Fitting a minibinder to a cyclic nucleotide-binding domain

How does a small helical protein grip a surface where greasy side chains, charges and exposed backbone lie side by side? Covering hydrophobic groups is favorable, but each polar group that loses its water needs a new partner. That was the problem posed by a cyclic nucleotide-binding domain-containing protein from Desulfosarcina, at a site where strands bearing phenylalanines met loops rich in aspartate.

The target sequence was: MESAASIPLTDRILHLKNIEIFADLSVNELAAVASVTQEAFFDAGDVVFREGDHGDTLFLILDGDVAVIKDCNVDKAIELDSIGAGDYFGEMALFGDDRRSATIQVKNEARFLTLHKLELQEIVREYPQIALHVCRVLSMRIRRLHGKISDHSC

The starting binder, 66 residues long, was: DLERYMRLFEARIREAVRAGVPFPEAFDAQMDIYRREEGYVMDSVRLYFNQRLAAYYRQLERERAA

Predicted starting complex, target first:
Amino acid sequence: MESAASIPLTDRILHLKNIEIFADLSVNELAAVASVTQEAFFDAGDVVFREGDHGDTLFLILDGDVAVIKDCNVDKAIELDSIGAGDYFGEMALFGDDRRSATIQVKNEARFLTLHKLELQEIVREYPQIALHVCRVLSMRIRRLHGKISDHSC
Amino acid sequence: DLERYMRLFEARIREAVRAGVPFPEAFDAQMDIYRREEGYVMDSVRLYFNQRLAAYYRQLERERAA
Repeated sequence: MESAASIPLTDRILHLKNIEIFADLSVNELAAVASVTQEAFFDAGDVVFREGDHGDTLFLILDGDVAVIKDCNVDKAIELDSIGAGDYFGEMALFGDDRRSATIQVKNEARFLTLHKLELQEIVREYPQIALHVCRVLSMRIRRLHGKISDHSC
Repeated sequence: DLERYMRLFEARIREAVRAGVPFPEAFDAQMDIYRREEGYVMDSVRLYFNQRLAAYYRQLERERAA
């Protein structure tokens, strides 16, 4: 049975400051987000979600590493990326109901804070500037991942 | 009913792990059953089951190691 002894709010605020998507939030904004997060723990090999699942949760990596895997119809899994503490995944669930485009598998023991999209939506109603900060970070990430369209990538 | 699924999944995962199937694989098999019966899997539902069943599995492993 999982204990109710979660990370104290002040510690969660400090952890959130180290997560790219929330790094520029004010202390009050961080506290609001932290107050609705839940802790999750995964062992090596665990699958957090699979390609094709319906997304509704943002995952914030406190510790550990995860692999971003494309299953290729289960015959040929390809690891596209590996991300760790200070990063995040599952962010598309916050702004759409699209199915997950990749599988997330834990490479080594990992600890996350999780944030359900409905909780974030309520926080954004109180602190609308959070949405602006998040959009800015996501926009920059998209540009980095795809390279420049104006370049030679077709 | 999540409680009904939880009891079934616990039993099936225990059997699979005892037969040598790693927990992540055994757990995924139960999520496939859930998806088939309910039509889809939400991240929050997978998270709910994973966190509770992984805790059960870790407890079982601790008891076997003792």

Each mutant was made from the best binder so far, the incumbent, and compared with it. Every gain, loss and tie described here, like every structure, was estimated by computation rather than measured.

The first mutant was M42Y+N50H. The binder's M42 sat in a loop against target H54 and D56, while its N50, on helix 3, touched target F42. This pair ranked far higher and became the incumbent. Both new side chains kept the old contacts, the histidine added a hydrogen bond to target D46, and binder D43 settled against target T57 and F59. Histidine may have suited a spot between an aromatic ring and a carboxylate, though either mutation could have contributed.

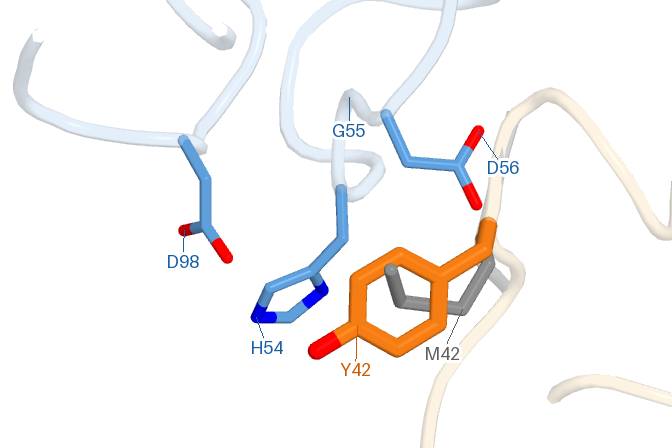
M42Y is shown with the old side chain in gray, the new one in orange, and target H54, G55, D56 and D98 in blue. These views use one predicted model apiece and draw its polar contacts as dashes; some don't hold up in repeat predictions, and the text doesn't count them.

In D28G+Y42K, the residues replaced were a helix 2 aspartate that grazed target R50 and the loop tyrosine beside target H54 and D56. The combination was predicted to be very harmful. Glycine made no lasting contact, lysine only brushed the tyrosine's partners, and binder R46 lost its hydrogen bonds to the target backbone. A more flexible helix and a looser loop were both plausible causes.

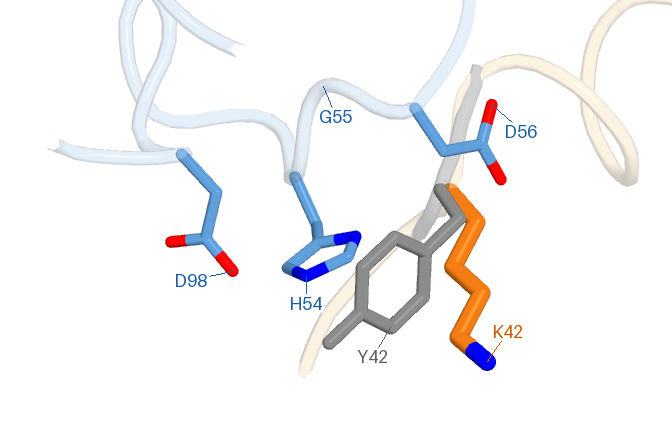
Y42K appears beside target H54, G55, D56 and D98.

D28E+Y42M changed the same positions, near target R50 and target H54 and D56 respectively. It ranked about level, so the incumbent stayed. Glutamate reached target V47 and formed a salt bridge with R50, while methionine covered the same residues as tyrosine. This hinted that H50 had supplied much of the earlier gain, unless the glutamate was masking a cost of losing tyrosine.

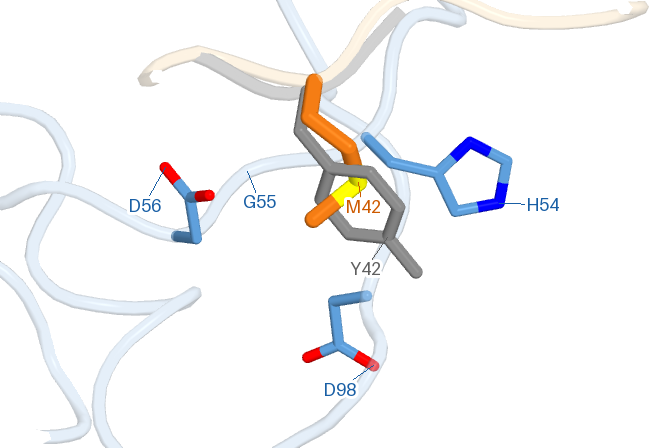
Y42M is drawn with target H54, G55, D56 and D98.

Next came Y40K+S44Q. Binder Y40, in the loop, skimmed target H54, and S44, on helix 3, hydrogen-bonded to target D56. The pair was predicted to be harmless, but was not kept. Lysine lay against target H54, and glutamine extended to target T57 and H116, while binder Q51 let go of target A40 and F41. The gains and losses may have cancelled.

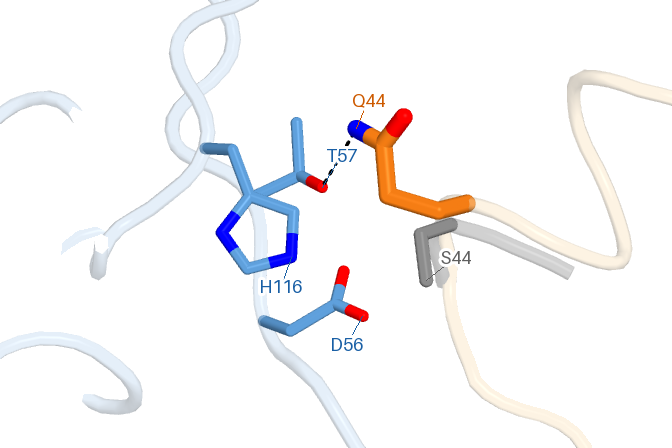
S44Q is shown among target D56, T57 and H116.

D43Y+R46Q altered the start of helix 3. Binder D43 formed a salt bridge with target R100 and hydrogen-bonded to nearby backbone, while binder R46 bonded to the backbone of target V47 and V48. The mutant ranked far lower and could not be placed reliably on the target. A bulky ring probably fitted the aspartate's polar niche poorly, and glutamine may have lacked arginine's reach.

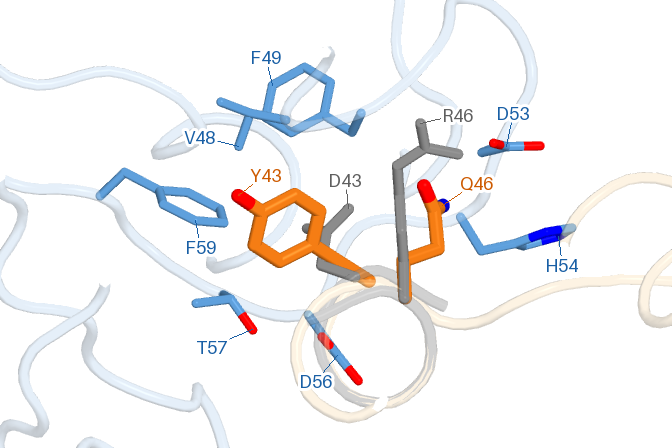
D43Y+R46Q is laid onto the earlier design's pose, near target V48, F49, H54, D56 and T57.

S44R+H50W replaced the serine bonded to target D56 and the histidine between target F42 and D46. It was predicted to diminish binding sharply. No dependable arrangement of the complex emerged, so crowding by the larger side chains remained only a guess.

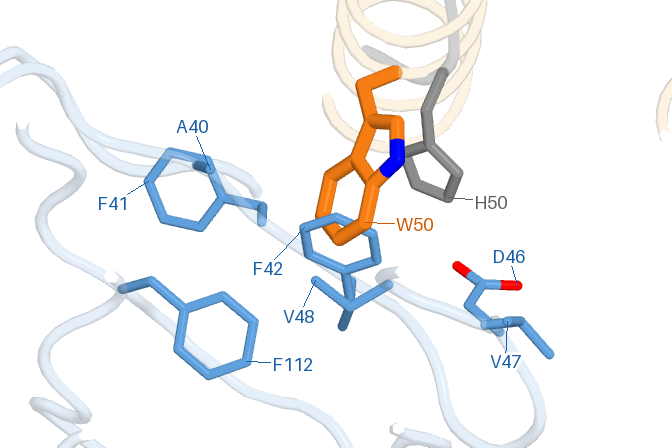
H50W is overlaid on the earlier design's pose, with target F41, F42, D46 and their neighbors.

In P24S+H50L, that histidine changed along with a helix 2 proline resting on target G45. This mutant ranked far below the incumbent, and its position on the target was uncertain. A leucine side chain could not have donated the hydrogen bond to target D46, which may have mattered, as may the loss of the rigid proline.

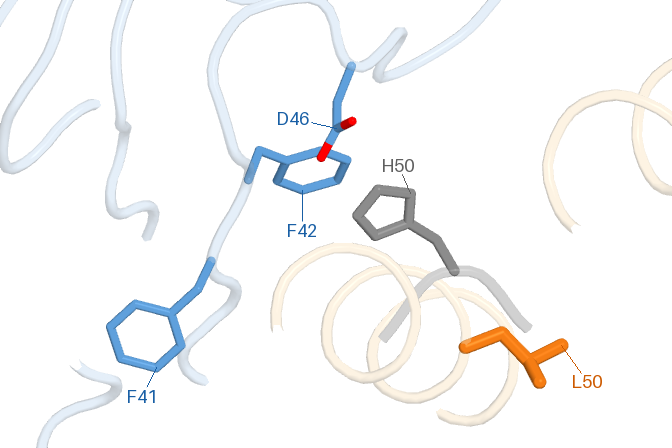
H50L is placed on the earlier design's pose beside target F41, F42 and D46.

V41I+R58K involved a loop valine, whose backbone bonded to that of target H54, and a helix 3 arginine paired with the target's D43. It was predicted to be helpful, and both mutations were carried forward. Those interactions survived, isoleucine now touched target D53, and the binder's own D43 regained contact with target F49. The extra carbon may have seated the loop more snugly, although the lysine's share was not isolated.

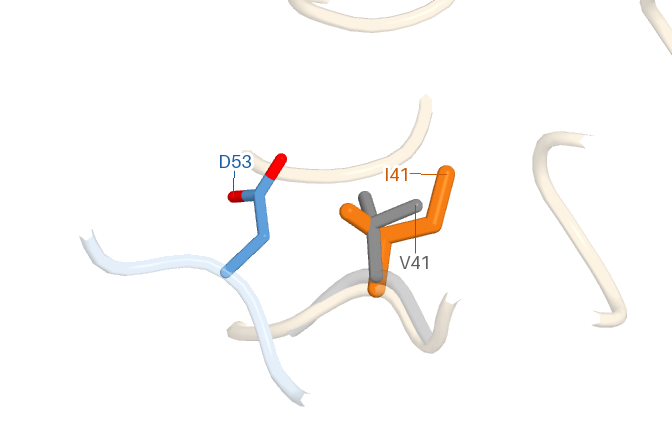
V41I is shown next to target D53.

Y42M+D43R changed the tyrosine lying against target H54 and D56 and the aspartate paired with target R100. The prediction was a large loss of binding, with no trustworthy placement. Since methionine had been tolerated at position 42, suspicion fell on D43R, which would have brought a long, positive side chain toward the target's arginine.

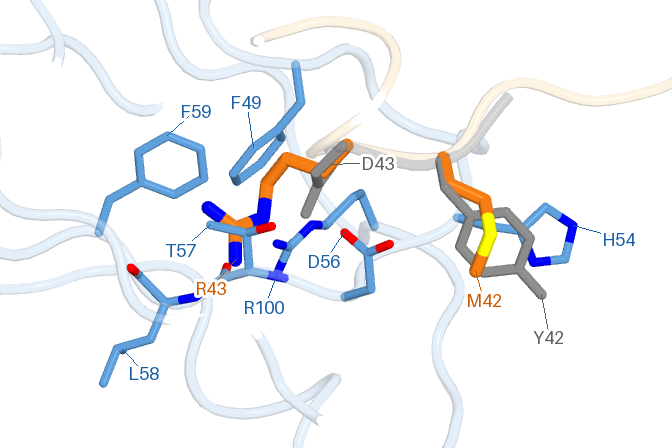
Y42M+D43R is laid onto the earlier design's pose, among target F49, H54, D56, T57 and R100.

Y42L+R46W replaced the same tyrosine and the arginine that held the backbone of target V47 and V48. It ranked much lower, and the modelled complex was too uncertain to interpret. Tryptophan presumably could not reproduce arginine's flexible reach and hydrogen bonding, though leucine may have added to the cost.

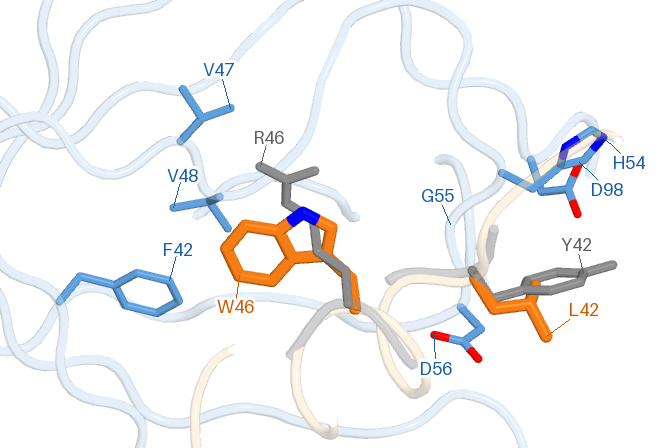
Y42L+R46W appears with target F42, V47, V48, H54 and D56.

D43G+R52E took the binder aspartate facing target R100 together with a helix 3 arginine that had no regular target partner. The result was predicted to be strongly harmful. Glycine retained only the backbone bond to target H54, binder I41 lost its hold, and the glutamate touched nothing consistently. Losing the aspartate's polar network seemed the likeliest cause, perhaps worsened by glycine's flexibility.

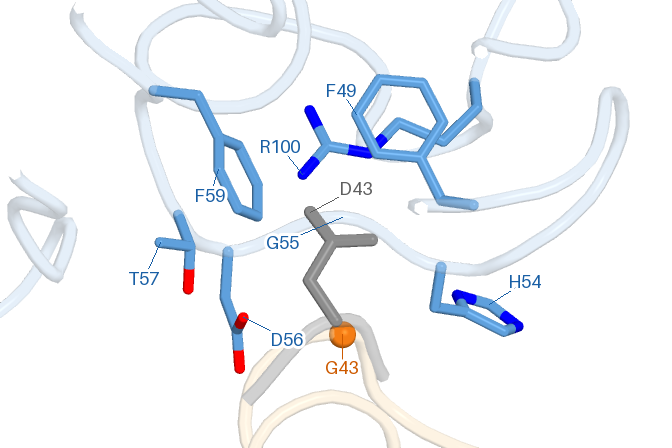
D43G is shown amid target F49, H54, G55, D56, T57, F59 and R100.

Then came D28E+A54R. Binder D28 by now formed a salt bridge with target R50, whereas A54, on helix 3, made no persistent contact. Predicted to boost binding, this mutant became the incumbent. Glutamate traded the salt bridge for contact with target V47, and arginine lay against target F41 while pairing with target D43. Binder F23 also reached target D46. Because D28E had appeared in a neutral pair, the arginine was the more likely contributor, offering both a nonpolar stem and a charged tip.

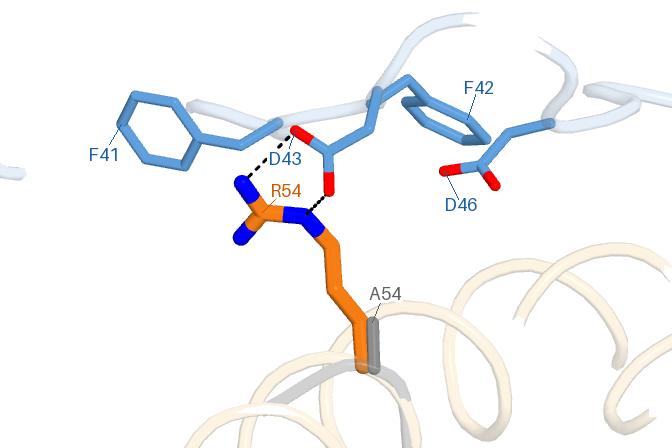
A54R is drawn beside target F41, F42, D43 and D46.

Y42R+R46E exchanged the tyrosine at target H54 and D56 and the arginine now stretched along target V47, V48 and F49. Its ranking was far lower. Although the new arginine found a salt bridge with target D98, the glutamate lost the backbone bonds and sat near target D53. Repulsion between those acids probably compounded the loss.

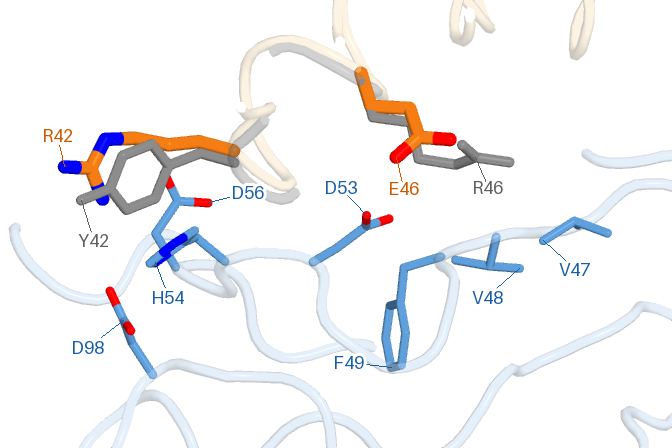
Y42R+R46E is shown with target V47, V48, F49, D53, H54, D56 and D98.

R46I+H50W changed that backbone-binding arginine and the histidine touching target F42 and D46. Binding was predicted to diminish greatly. Tryptophan kept a hydrogen bond to target D46 and spread onto F41, but isoleucine touched only target F49. The added hydrophobic surface apparently could not replace the arginine's hydrogen bonds, and tryptophan's bulk may have carried its own penalty.

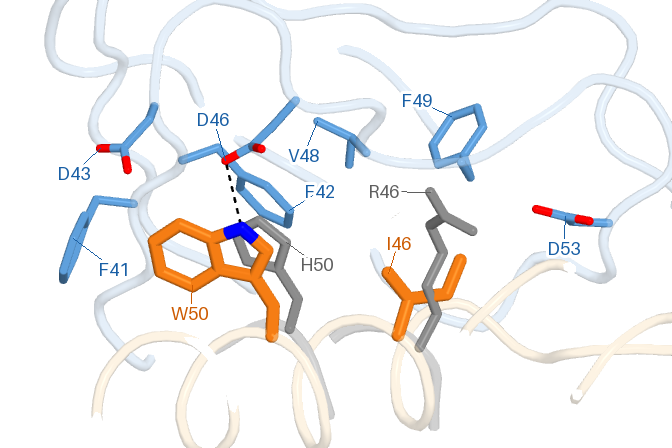
R46I+H50W appears near target F41, F42, D46, V48 and F49.

With P24M+R46Y, the proline on target G45 and the arginine along target V47 to F49 were replaced. The mutant ranked lower. Methionine reached target D46 and V47, while tyrosine kept a backbone bond to target V47 but not V48. That partial imitation of arginine might explain why the drop was milder than in the other mutants at position 46.

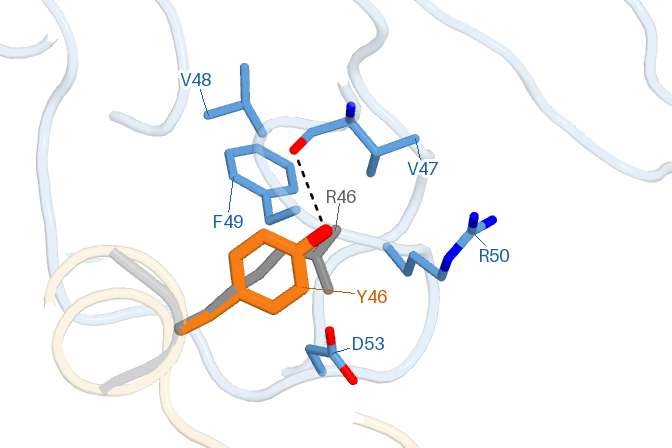
R46Y is drawn with target V47, V48, F49, R50 and D53.

L47H+R54K concerned helix 3, where the leucine nestled against target F42 and T114 and the arginine met target F41 and D43. Together they were predicted to be highly harmful. Histidine touched target A40 and F42 but left T114, and lysine paired with target D43 and D46 but left F41. Nonpolar contact with the strands seemed to be worth more here than extra charge pairing.

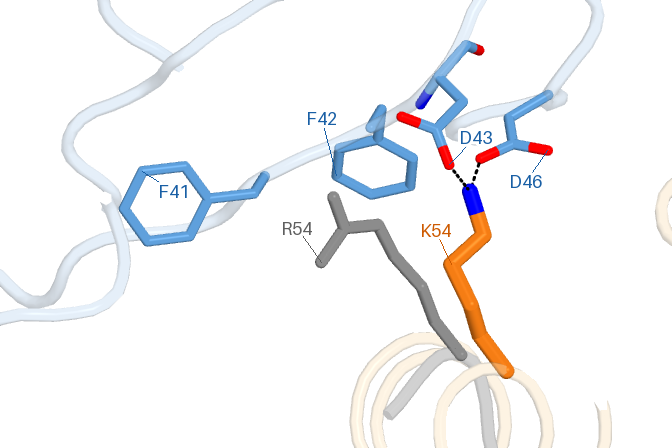
R54K is shown beside target F41, F42, D43 and D46.

D43A+R46N substituted the binder's partner for target R100 and its link to the backbone of target V47 and V48. This design ranked far beneath the incumbent. Alanine kept main-chain bonds to target H54 and D56 without the salt bridge, and asparagine scarcely reached the target. Both side chains probably lacked the length and charge that their sites favored.

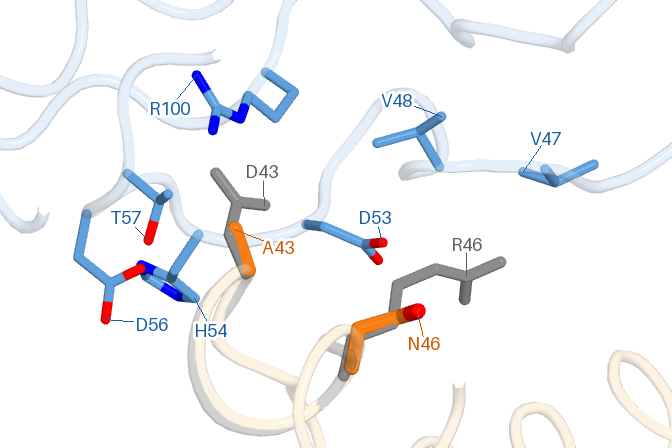
D43A+R46N appears among target V47, V48, D53, H54, D56, T57 and R100.

In I41H+Q51F, the loop isoleucine had leaned on target D53, and the helix 3 glutamine had touched target A40 and bonded to the backbone of F41. A steep fall in binding was predicted. Histidine kept only the backbone bond to target H54, phenylalanine met target A40 and F42, and binder Y40 shifted away from target H54. The glutamine's contacts had been lost harmlessly before, so a disturbed loop or the ring's bulk seemed a better explanation.

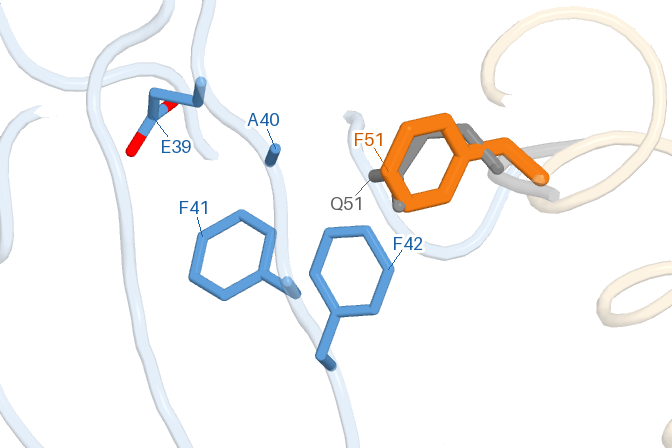
Q51F is drawn against target E39, A40, F41 and F42.

R35D+R54M replaced a helix 2 arginine paired with target D53 and the helix 3 arginine at target F41 and D43. It ranked lower than the incumbent. The aspartate found no stable partner, methionine kept only target F41, and binder R46 swung from the target backbone toward D53. Removing positive charge near these acidic loops probably cost both the salt bridges and the positioning of R46.

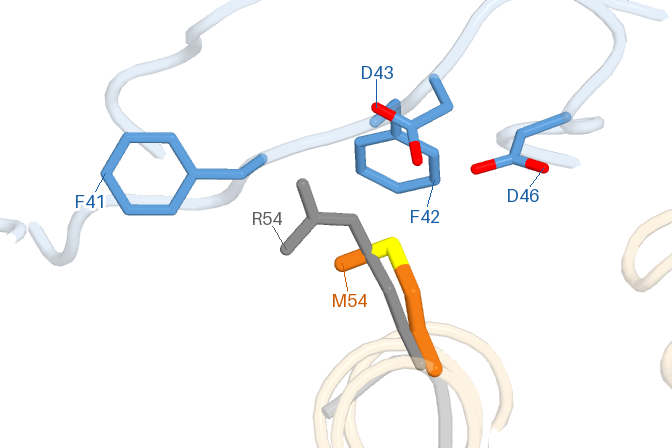
R54M is shown with target F41, F42, D43 and D46.

The best design overall carried D28E+V41I+M42Y+N50H+A54R+R58K. It ranked far higher than the starting binder, and its interface was predicted with confidence.

Its sequence was: DLERYMRLFEARIREAVRAGVPFPEAFEAQMDIYRREEGYIYDSVRLYFHQRLRAYYKQLERERAA

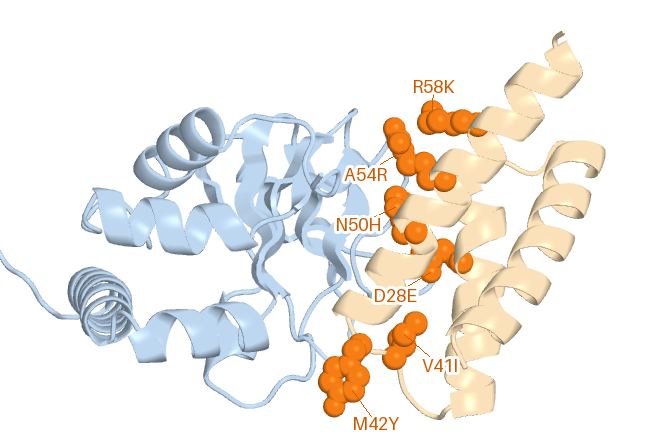
The whole final complex is shown with the target in pale blue, the binder in pale orange, and side chains that differ from the start as orange spheres.

What, then, did this target want? The predictions favored an interface carried by binder helix 3 and the loop before it, although paired mutations left each individual preference an inference. The strongest cases were an aspartate at binder position 43, pairing with target R100 amid backbone hydrogen bonds, and an arginine at 46, reaching the backbone of target V47 and V48. Every mutant that changed either ranked lower.

Further along the helix, the predictions favored a hydrophobic leucine at 47 against target F42 and T114, a compact hydrogen-bonding histidine at 50 beside target D46, and an arginine at 54 spanning target F41 and D43. Glutamine at 51 lay along the strand, and positive side chains at 35 and 58 met the target's acids. In the binder's loop, isoleucine suited position 41 and either tyrosine or methionine suited 42, while positions 40 and 44 accepted lysine and glutamine together.

The predictions argued against removing or reversing the charges at binder positions 43 and 46, and against the mutants that put glycine into a helix, histidine at 41 or 47, leucine or tryptophan at 50, or phenylalanine at 51. They favored adding contacts around the central polar interactions while leaving those interactions intact.